The surface our binder covers is a hydrophobic patch built around two neighbouring tryptophans, with a glycine-rich loop to one side and charged residues along the rim. It belongs to a Burkholderiales protein annotated as Pathogenicity locus, and may lie in just one domain of it.

Here is the target: MFSQKSPTTSSSEYTAAIEDLQRIPGVGPSIAQDLYEQGWRRVDELKGVDPQALYQRQCELQGGHVDRCRLYVARCAVYFAESPHPDPEKLKWWNWKHGH

And here is the starting design, a minibinder of 83 residues: QSLRELVRRLRRRMNSRKAEFYFDFMEQLVRDIEDNEEDDDLDDALEVLFDILEDMDEEFNGNGEELMQMLKDAVRSIMRKRQ

Folding the sequences together gives this model.
């Protein structure tokens, strides 16, 4: 009649996405859930994304101001996605305070 | 008392869901500061940590004020020693 697999597959897909997104420096379960809600499923989808746009989408979802550290994390996240051999110092999201 | 211990105490004292993102960030910062205390450049981590504490002090009130001031003083002391 109907498949029982869809809810289990959805749960597995959610878990896989949250696990993959948490590879981003500074991204724990809560920020990974925010990125999932924005529509992101994998880190490599962030390649070429404007970090300011990630920050602005989060402000829209929350209906207001979001702490500036989330912008630093977004800058670091795009760098991480675009860098197959990242500089360990650039994986420290606080180093992105000034946009470098 | 270490920065890590002070942050944990403040987190428990405030017990605030709105503050959880601040504590997640602060725990990452203090881990880097304490794990690399002899390394050359901790200035960015210390600056961002102090900025977070300033923002929290402005945004929140209650019984966490004393611990928050202790944290700010500890960060300021570390910054002065490194000059």
């Amino acid at each position: 009649m109907f498949s029982q697999k869809s809810p289990t597959t959805s749960s597995s897909e959610y878990t896989a996405a949250i696990e993959d997104l948490q590879r981003i420096p500074g991204v724990g379960p809560s920020i990974a859930q925010d990125l999932y809600e924005q529509g992101w499923r994998r880190v490599d989808e962030l390649k070429g994304v404007d970090p300011q746009a990630l920050y602005q989408r989060q402000c829209e979802l929350q209906g207001g101001h979001v702490d500036r550290c989330r912008l630093y994390v977004a800058r670091c996240a795009v760098y991480f996605a675009e860098s197959p051999h990242p500089d360990p110092e650039k994986l420290k999201w606080w180093n992105w305070k000034h946009g470098h | 008392q270490s920065l890590r211990e002070l942050v944990r105490r403040l987190r428990r004292r405030m017990n605030s869901r709105k503050a959880e993102f601040y504590f997640d960030f602060m725990e990452q910062l203090v881990r880097d500061i304490e794990d690399n205390e002899e390394d050359d450049d901790l200035d960015d981590a210390l600056e961002v940590l102090f900025d977070i504490l300033e923002d929290m002090d402005e945004e929140f009130n209650g019984n966490g004020e004393e611990l928050m001031q202790m944290l700010k003083d500890a960060v300021r002391s570390i910054m002065r020693k490194r000059q």

The structures and binding outcomes we will discuss are all predictions, with no measured affinities behind them.

The binder presents its second and third helices. From the second, Phe25 sits among the target's Ile31, Cys69, Arg70, Val73 and Trp93, Leu29 lies against Trp93 and Trp94, and Asp32 pairs with Lys92. From the third, Val48 meets the same tryptophans, while Glu47 and Asp51 pair with target Lys97. Every edit is in the binder, and we compare each variant with the best design so far, the parent sequence.

We begin with Leu29Asp + Asp44Leu + Val48Leu. Leu29 and Val48 cover both target tryptophans, while Asp44 only grazes Trp94 and Asn95. This variant is predicted to weaken binding greatly. No reliable bound arrangement emerges. A carboxylate pressed against aromatic rings is a plausible cause, though the edits cannot be separated.

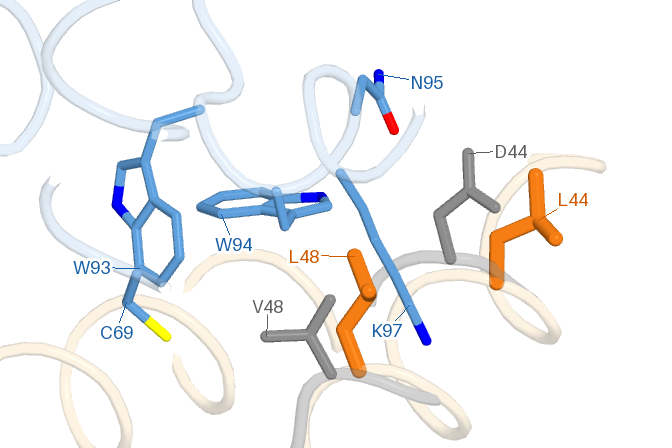
Val48Leu and Asp44Leu, overlaid on the parent's pose near target Trp93, Trp94 and Asn95, with old side chains gray, new ones orange and target residues blue. These views use one predicted model apiece and draw its polar contacts as dashes; only those that persist from model to model count as bonds in the text.

Next is Phe21Leu + Gln28Arg + Ala45Ser. On the target, Phe21 brushes Arg70, Gln28 hydrogen-bonds to Trp93, and Ala45 rests on Trp94. Predicted binding is far weaker, and again the binder cannot be placed with confidence. Adding charge and polarity beside the tryptophans may be responsible, but we have no contacts to check.

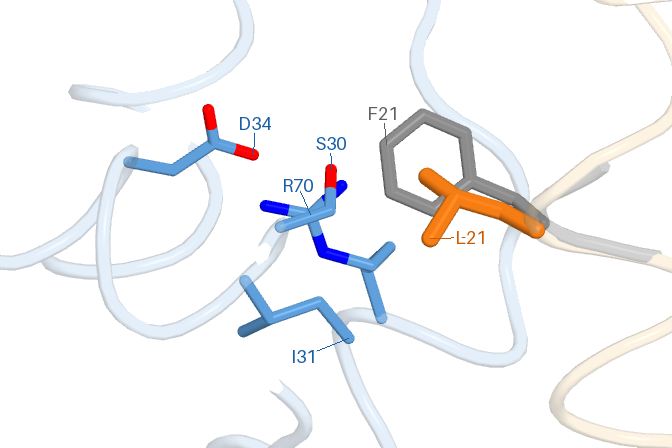
Phe21Leu, overlaid on the parent's pose beside target Ser30, Ile31, Asp34 and Arg70.

Now take Phe21Met + Asp41Ser + Asp55Ser. Phe21 skims target Arg70, Asp41 has no lasting partner, and Asp55 sits near another acid, target Asp67. Together these edits are predicted to strengthen binding. Met21 nestles against Ile31 and Arg70, Ser41 just reaches Glu89, and Ser55 hydrogen-bonds to Asp67. Closer packing and relief of repulsion could both contribute. All three edits enter the parent sequence.

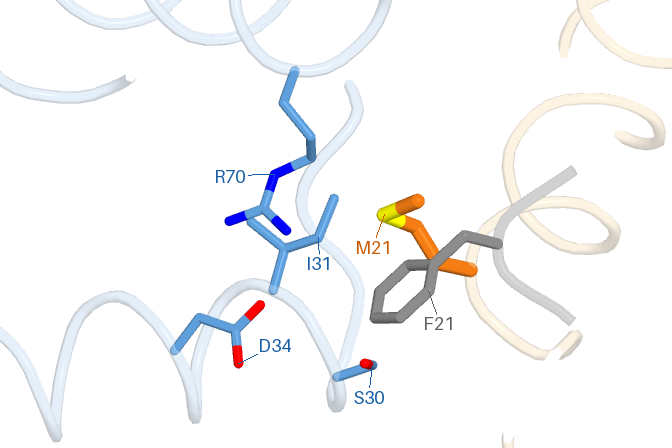
Phe21Met with target Ser30, Ile31, Asp34 and Arg70.

Gln28Leu replaces the amide that bonds to target Trp93. Predicted binding is essentially unchanged, so the parent sequence stays. The leucine touches target Pro25 and Trp94; elsewhere, binder Arg17 gains a hydrogen bond to target Gln33, and Val48 loses Lys97. The gains seem to offset the losses.

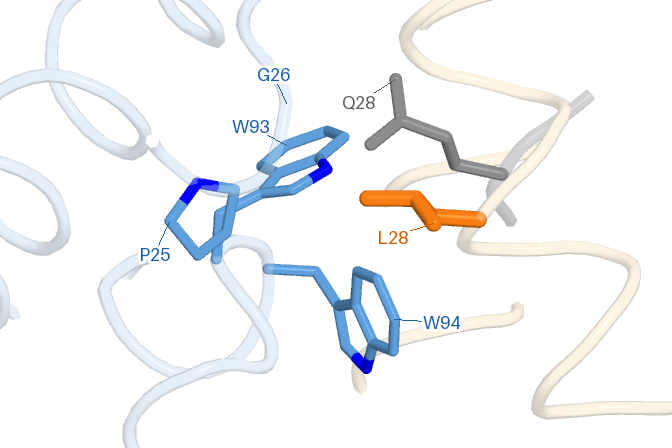
Gln28Leu with target Pro25, Gly26, Trp93 and Trp94.

Consider Asp32Tyr + Asn36Asp + Val48Leu. Asp32 lies on target Trp94 and pairs with Lys92, the loop residue Asn36 grazes that lysine, and Val48 contacts both tryptophans and Lys97. The prediction is a sharp weakening of binding. Tyr32 keeps the packing without the salt bridge, Asp36 has no steady partner, and Leu48 reaches target Cys69 and Tyr72. Binder Glu47 and Ser55 lose their polar links, although Tyr22 and Asp39 gain others. Perhaps the added bulk shifts the third helix.

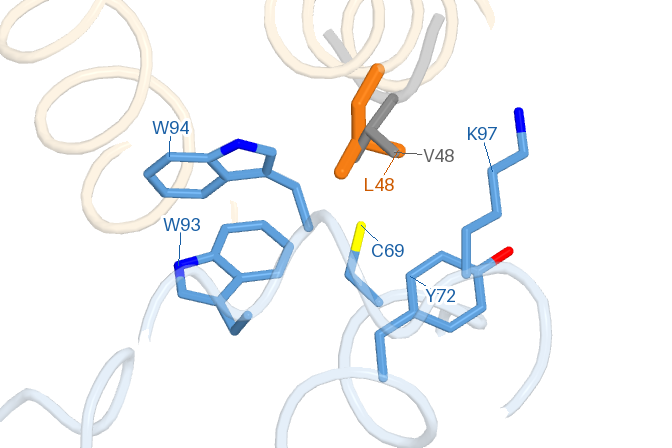
Val48Leu among target Cys69, Tyr72, Trp93, Trp94 and Lys97.

Ser41Gln + Ala45Leu + Val48Thr runs along the third helix, where Ser41 brushes target Glu89, Ala45 meets Trp94, and Val48 covers the tryptophans and Lys97. Modelled binding stays about level, and nothing is carried forward. Leu45 still touches Trp94, while Thr48 keeps Trp93 and hydrogen-bonds to Lys97. Binder Asp51 loses its salt bridge as hydrogen bonds appear elsewhere. Threonine's valine-like shape may make it tolerable.

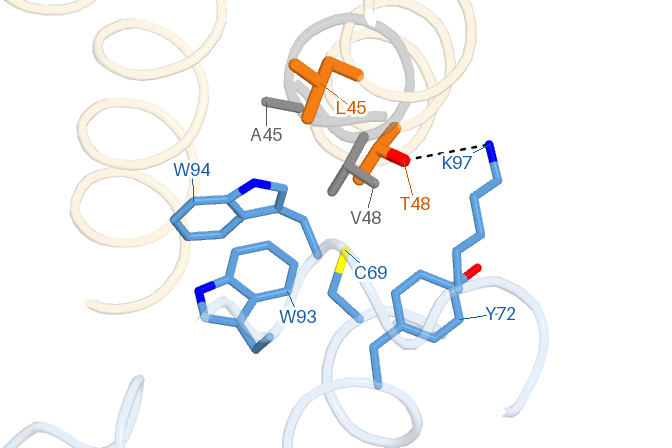
Val48Thr and Ala45Leu near target Trp93, Trp94 and Lys97.

What about Phe25Tyr + Ser41Glu + Ala45Arg? Phe25 occupies the target pocket of Ile31, Cys69, Val73 and Trp93, with Ser41 near Glu89 and Ala45 on Trp94. This combination is predicted to weaken binding severely. Tyr25 gives up Val73 and bonds to target Asp67, which binder Ser55 releases, and Arg45 approaches target Lys92. A hydroxyl in a greasy pocket and two neighbouring positive charges are both plausible costs.

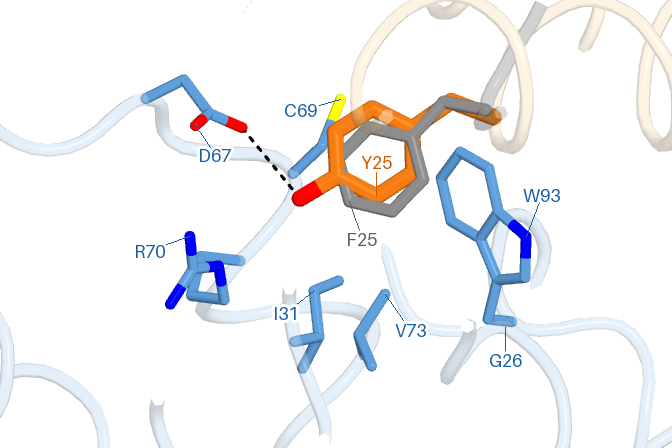
Phe25Tyr with target Ile31, Asp67, Cys69, Val73 and Trp93.

In Met21Tyr + Asp32Glu + Ser41Gly, the methionine being replaced touches target Ile31 and Arg70, the aspartate Lys92 and Trp94, and the serine, lightly, Glu89. Little change in binding is predicted, and the parent sequence stands. Tyr21 lies against target Ser30 and Ile31 and hydrogen-bonds to Asp34, Glu32 keeps the salt bridge, and Gly41 makes no steady contact. Binder Ser55 loses its bond to Asp67, so that bond appears replaceable.

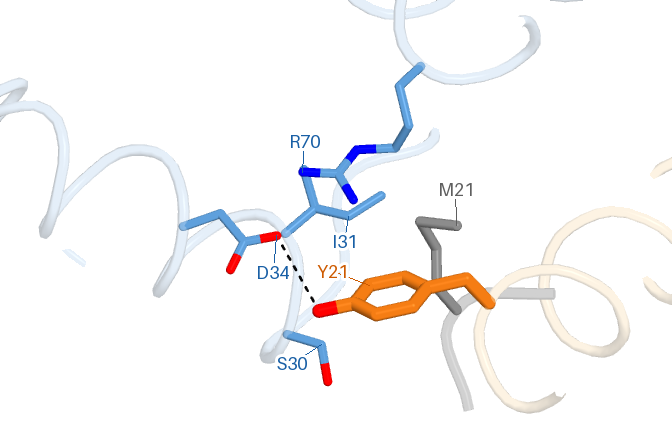
Met21Tyr with target Ser30, Ile31, Asp34 and Arg70.

Then comes Asp32Glu alone, at the acid facing target Lys92 and Trp94. It leaves predicted binding about the same and is not kept. Glutamate makes the same contacts, which suggests there is room for its extra methylene.

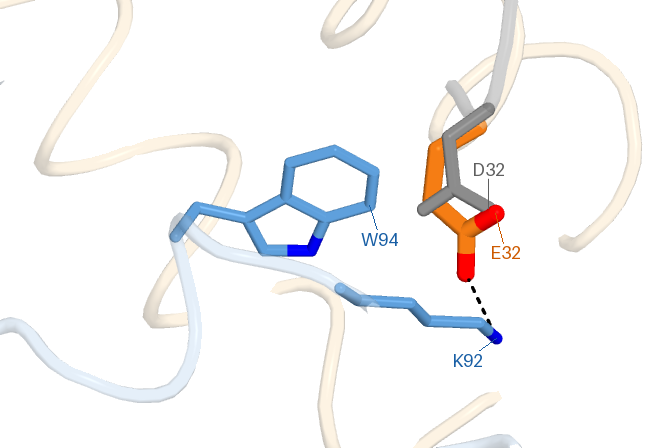
Asp32Glu beside target Lys92 and Trp94.

Leu29Gln changes the leucine that spans both target tryptophans. Binding is predicted to weaken drastically. Gln29 holds no stable contact, and the binder adopts a different pose. Because this edit stands alone, we can infer that hydrophobic packing here anchors the interface, which also fits the earlier variant containing Leu29Asp.

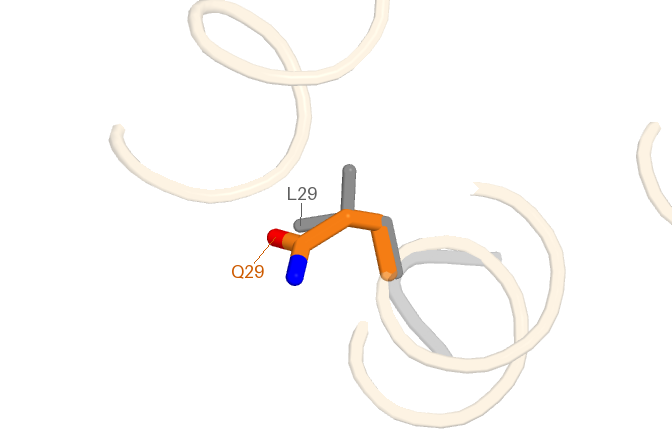
Leu29Gln, with the parent laid onto the new pose and no target residue near enough to draw.

We move to Tyr22Ala + Gln28Glu + Val48Ala. Tyr22 leans on target Asp67, Gln28 bonds to Trp93, and Val48 contacts the tryptophans and Lys97. Here the computed binding is much weaker. Glu28 keeps the hydrogen bond and adds Trp94, but Ala22 loses contact and Ala48 hardly reaches Trp94. The two alanines probably leave too much surface uncovered, though the new charge may also matter.

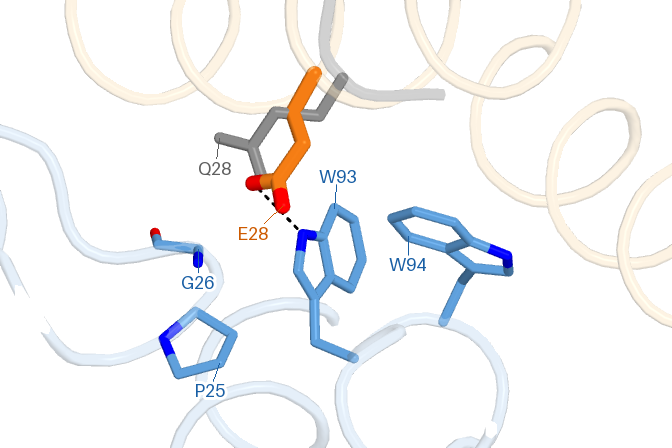
Gln28Glu with target Pro25, Gly26, Trp93 and Trp94.

Tyr22Leu + Asp24Leu + Val48Glu revisits the tyrosine on target Asp67 and the valine on the tryptophans, along with an aspartate that grazes target Pro29. It is predicted to weaken binding greatly. Leu22 retains Asp67, Leu24 finds no steady partner, and Glu48 pairs with Lys97 while lying against Tyr72 and both tryptophans. Stripping water from a carboxylate among those rings may cost more than the salt bridge returns. Binder Met21 also loses Arg70, and Ser55 its hydrogen bond.

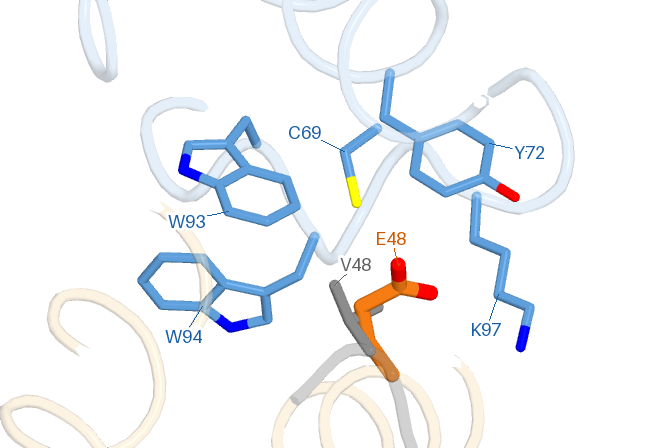
Val48Glu among target Cys69, Tyr72, Trp93, Trp94 and Lys97.

With Gln28Met, we again replace the hydrogen-bond partner of target Trp93. The predicted effect on binding is negligible, so glutamine stays. Methionine lies across both tryptophans, apparently a fair exchange for the bond.

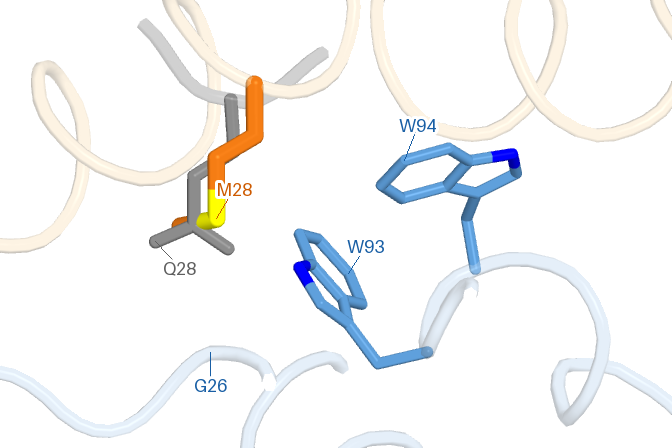
Gln28Met with target Gly26, Trp93 and Trp94.

Asp24Glu + Ser41Arg + Ala45Leu alters light contacts with target Pro29 and Glu89, and the packing against Trp94. This variant is predicted to weaken binding. Glu24 remains peripheral, Arg41 forms a salt bridge with Glu89, and Leu45 stays on Trp94. However, binder Leu29 loses Trp93, Val48 loses Trp94, and Asp51 parts from Lys97. Gains at the rim seem not to repay a loosened centre. Leu45 was tolerated earlier, so we cannot simply blame it.

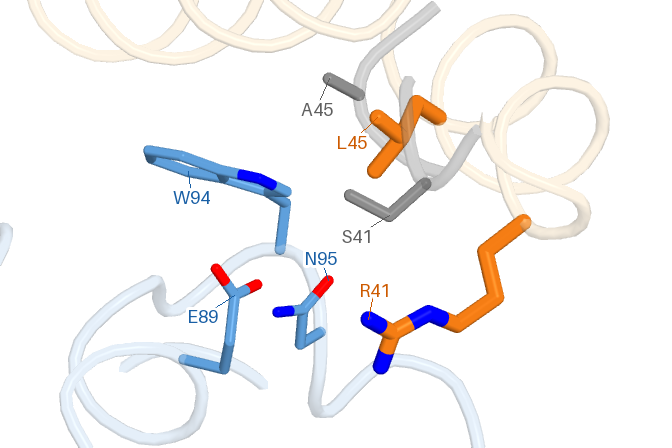
Ser41Arg and Ala45Leu near target Glu89, Trp94 and Asn95.

Now consider Asp24Ala + Glu47Arg + Asp51Asn. Asp24 skims target Pro29, and the other two acids pair with target Lys97. A large weakening of binding is predicted, with no dependable placement of the binder. Reversing one charge and neutralizing another beside that lysine is a likely reason, although no contacts are available to confirm it.

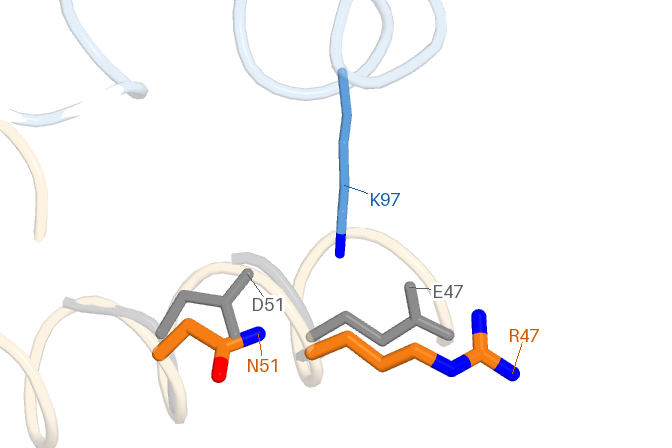
Glu47Arg and Asp51Asn, overlaid on the parent's pose beside target Lys97.

Gln28Ile is another edit at the glutamine bonded to target Trp93. Predicted binding weakens. Isoleucine touches only Trp94, whereas leucine and methionine each found a further partner. Its branch close to the backbone may prevent it from making up for the lost hydrogen bond.

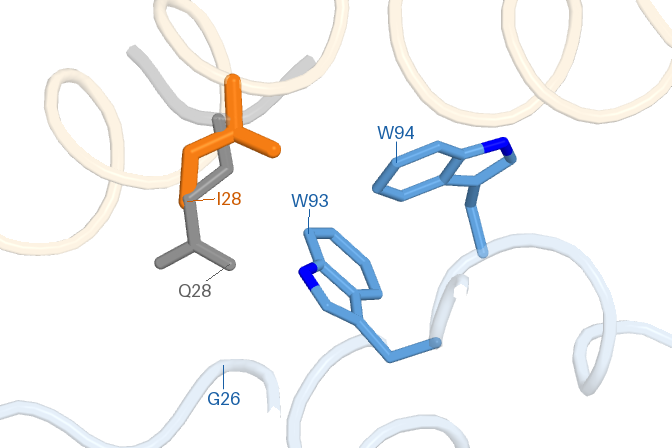
Gln28Ile with target Gly26, Trp93 and Trp94.

Asp24Phe replaces the acid that just reaches target Pro29. The edit is predicted to strengthen binding, and it joins the parent sequence. The ring lies along the target's loop at Gly26, Val27 and Gly28. Glycines leave their backbone accessible, so a flat ring plausibly covers surface that leucine and glutamate at this position did not.

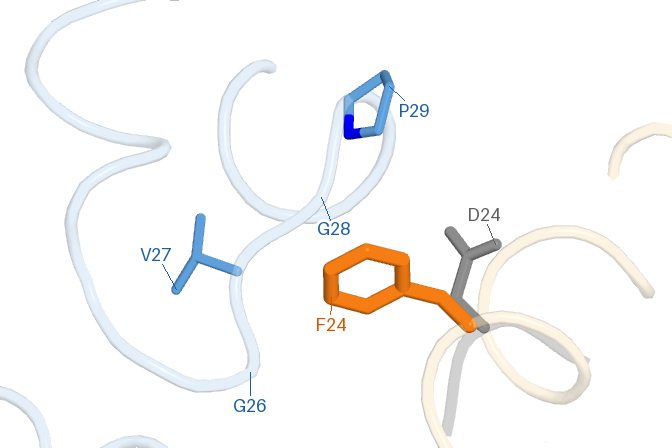
Asp24Phe beside target Gly26, Val27, Gly28 and Pro29.

On this new background, Asp32Glu returns, again opposite target Lys92 and Trp94. Binding is predicted to hold steady, and aspartate remains. The packing and salt bridge both persist, so either acid seems to serve.

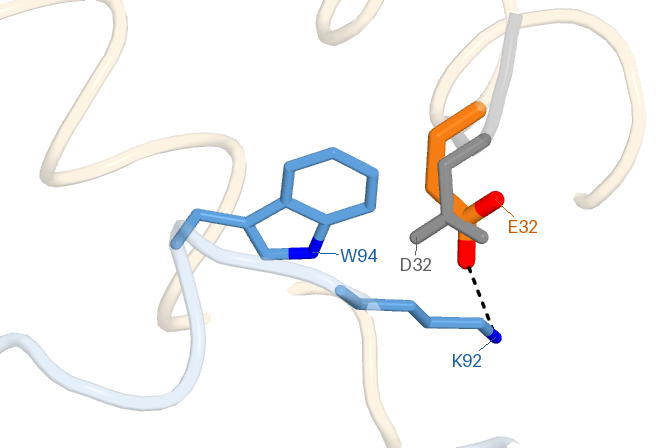
Asp32Glu with target Lys92 and Trp94.

Take Phe25Leu + Gln28Asn + Asp32Glu. Phe25 sits among target Ile31, Cys69, Val73 and Trp93, Gln28 bonds to Trp93, and Asp32 meets Lys92 and Trp94. The set is predicted to strengthen binding, and all three edits are kept. Leu25 holds the pocket and adds target Gly26, while Asn28 and Glu32 preserve the old contacts. Binder Arg17 now engages target Ser30, Gln33 and Glu37. Since Asp32Glu alone changed little, the smaller residues at 25 and 28 may let the helix settle, but neither can be credited individually.

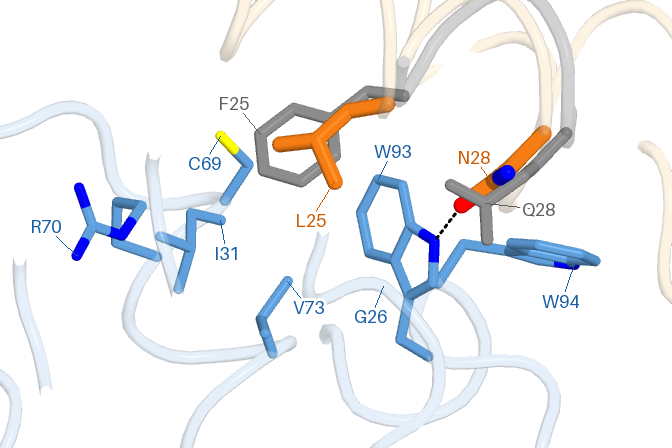
Phe25Leu and Gln28Asn with target Gly26, Ile31, Cys69, Val73 and Trp93.

That gives us the best design overall, Phe21Met + Asp24Phe + Phe25Leu + Gln28Asn + Asp32Glu + Asp41Ser + Asp55Ser, which is predicted to bind far more strongly than the start.

Its sequence is: QSLRELVRRLRRRMNSRKAEMYFFLMENLVREIEDNEEDDSLDDALEVLFDILESMDEEFNGNGEELMQMLKDAVRSIMRKRQ

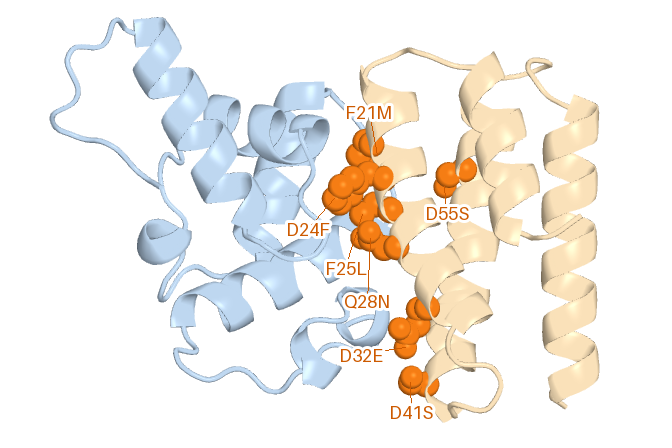
The final complex, with the target pale blue, the binder pale orange and side chains that differ from the start as orange spheres.

So what does this target want? The predictions favor a hydrophobic centre on the binder: leucine at 29 on the tryptophan pair, a valine-sized residue at 48, and leucine or phenylalanine at 25 in the adjoining pocket. They also favor phenylalanine at 24 along the glycine-rich loop. The evidence is cleanest at 24 and 29, where single edits isolate the effect.

Around that centre, the favored design places methionine at 21 on target Ile31, a small amide at 28 on Trp93, acids at 32 and 47 facing Lys92 and Lys97, and neutral serine at 55 beside Asp67. Its Arg17 pairs with target Asp34 and Glu37. The predictions argue against polar residues at 29 and isoleucine at 28. More tentatively, since the edits came in groups, they argue against tyrosine at 25, a charge or a change of size at 48, positive charges facing the target's lysines, and new rim contacts that come at the expense of tryptophan packing.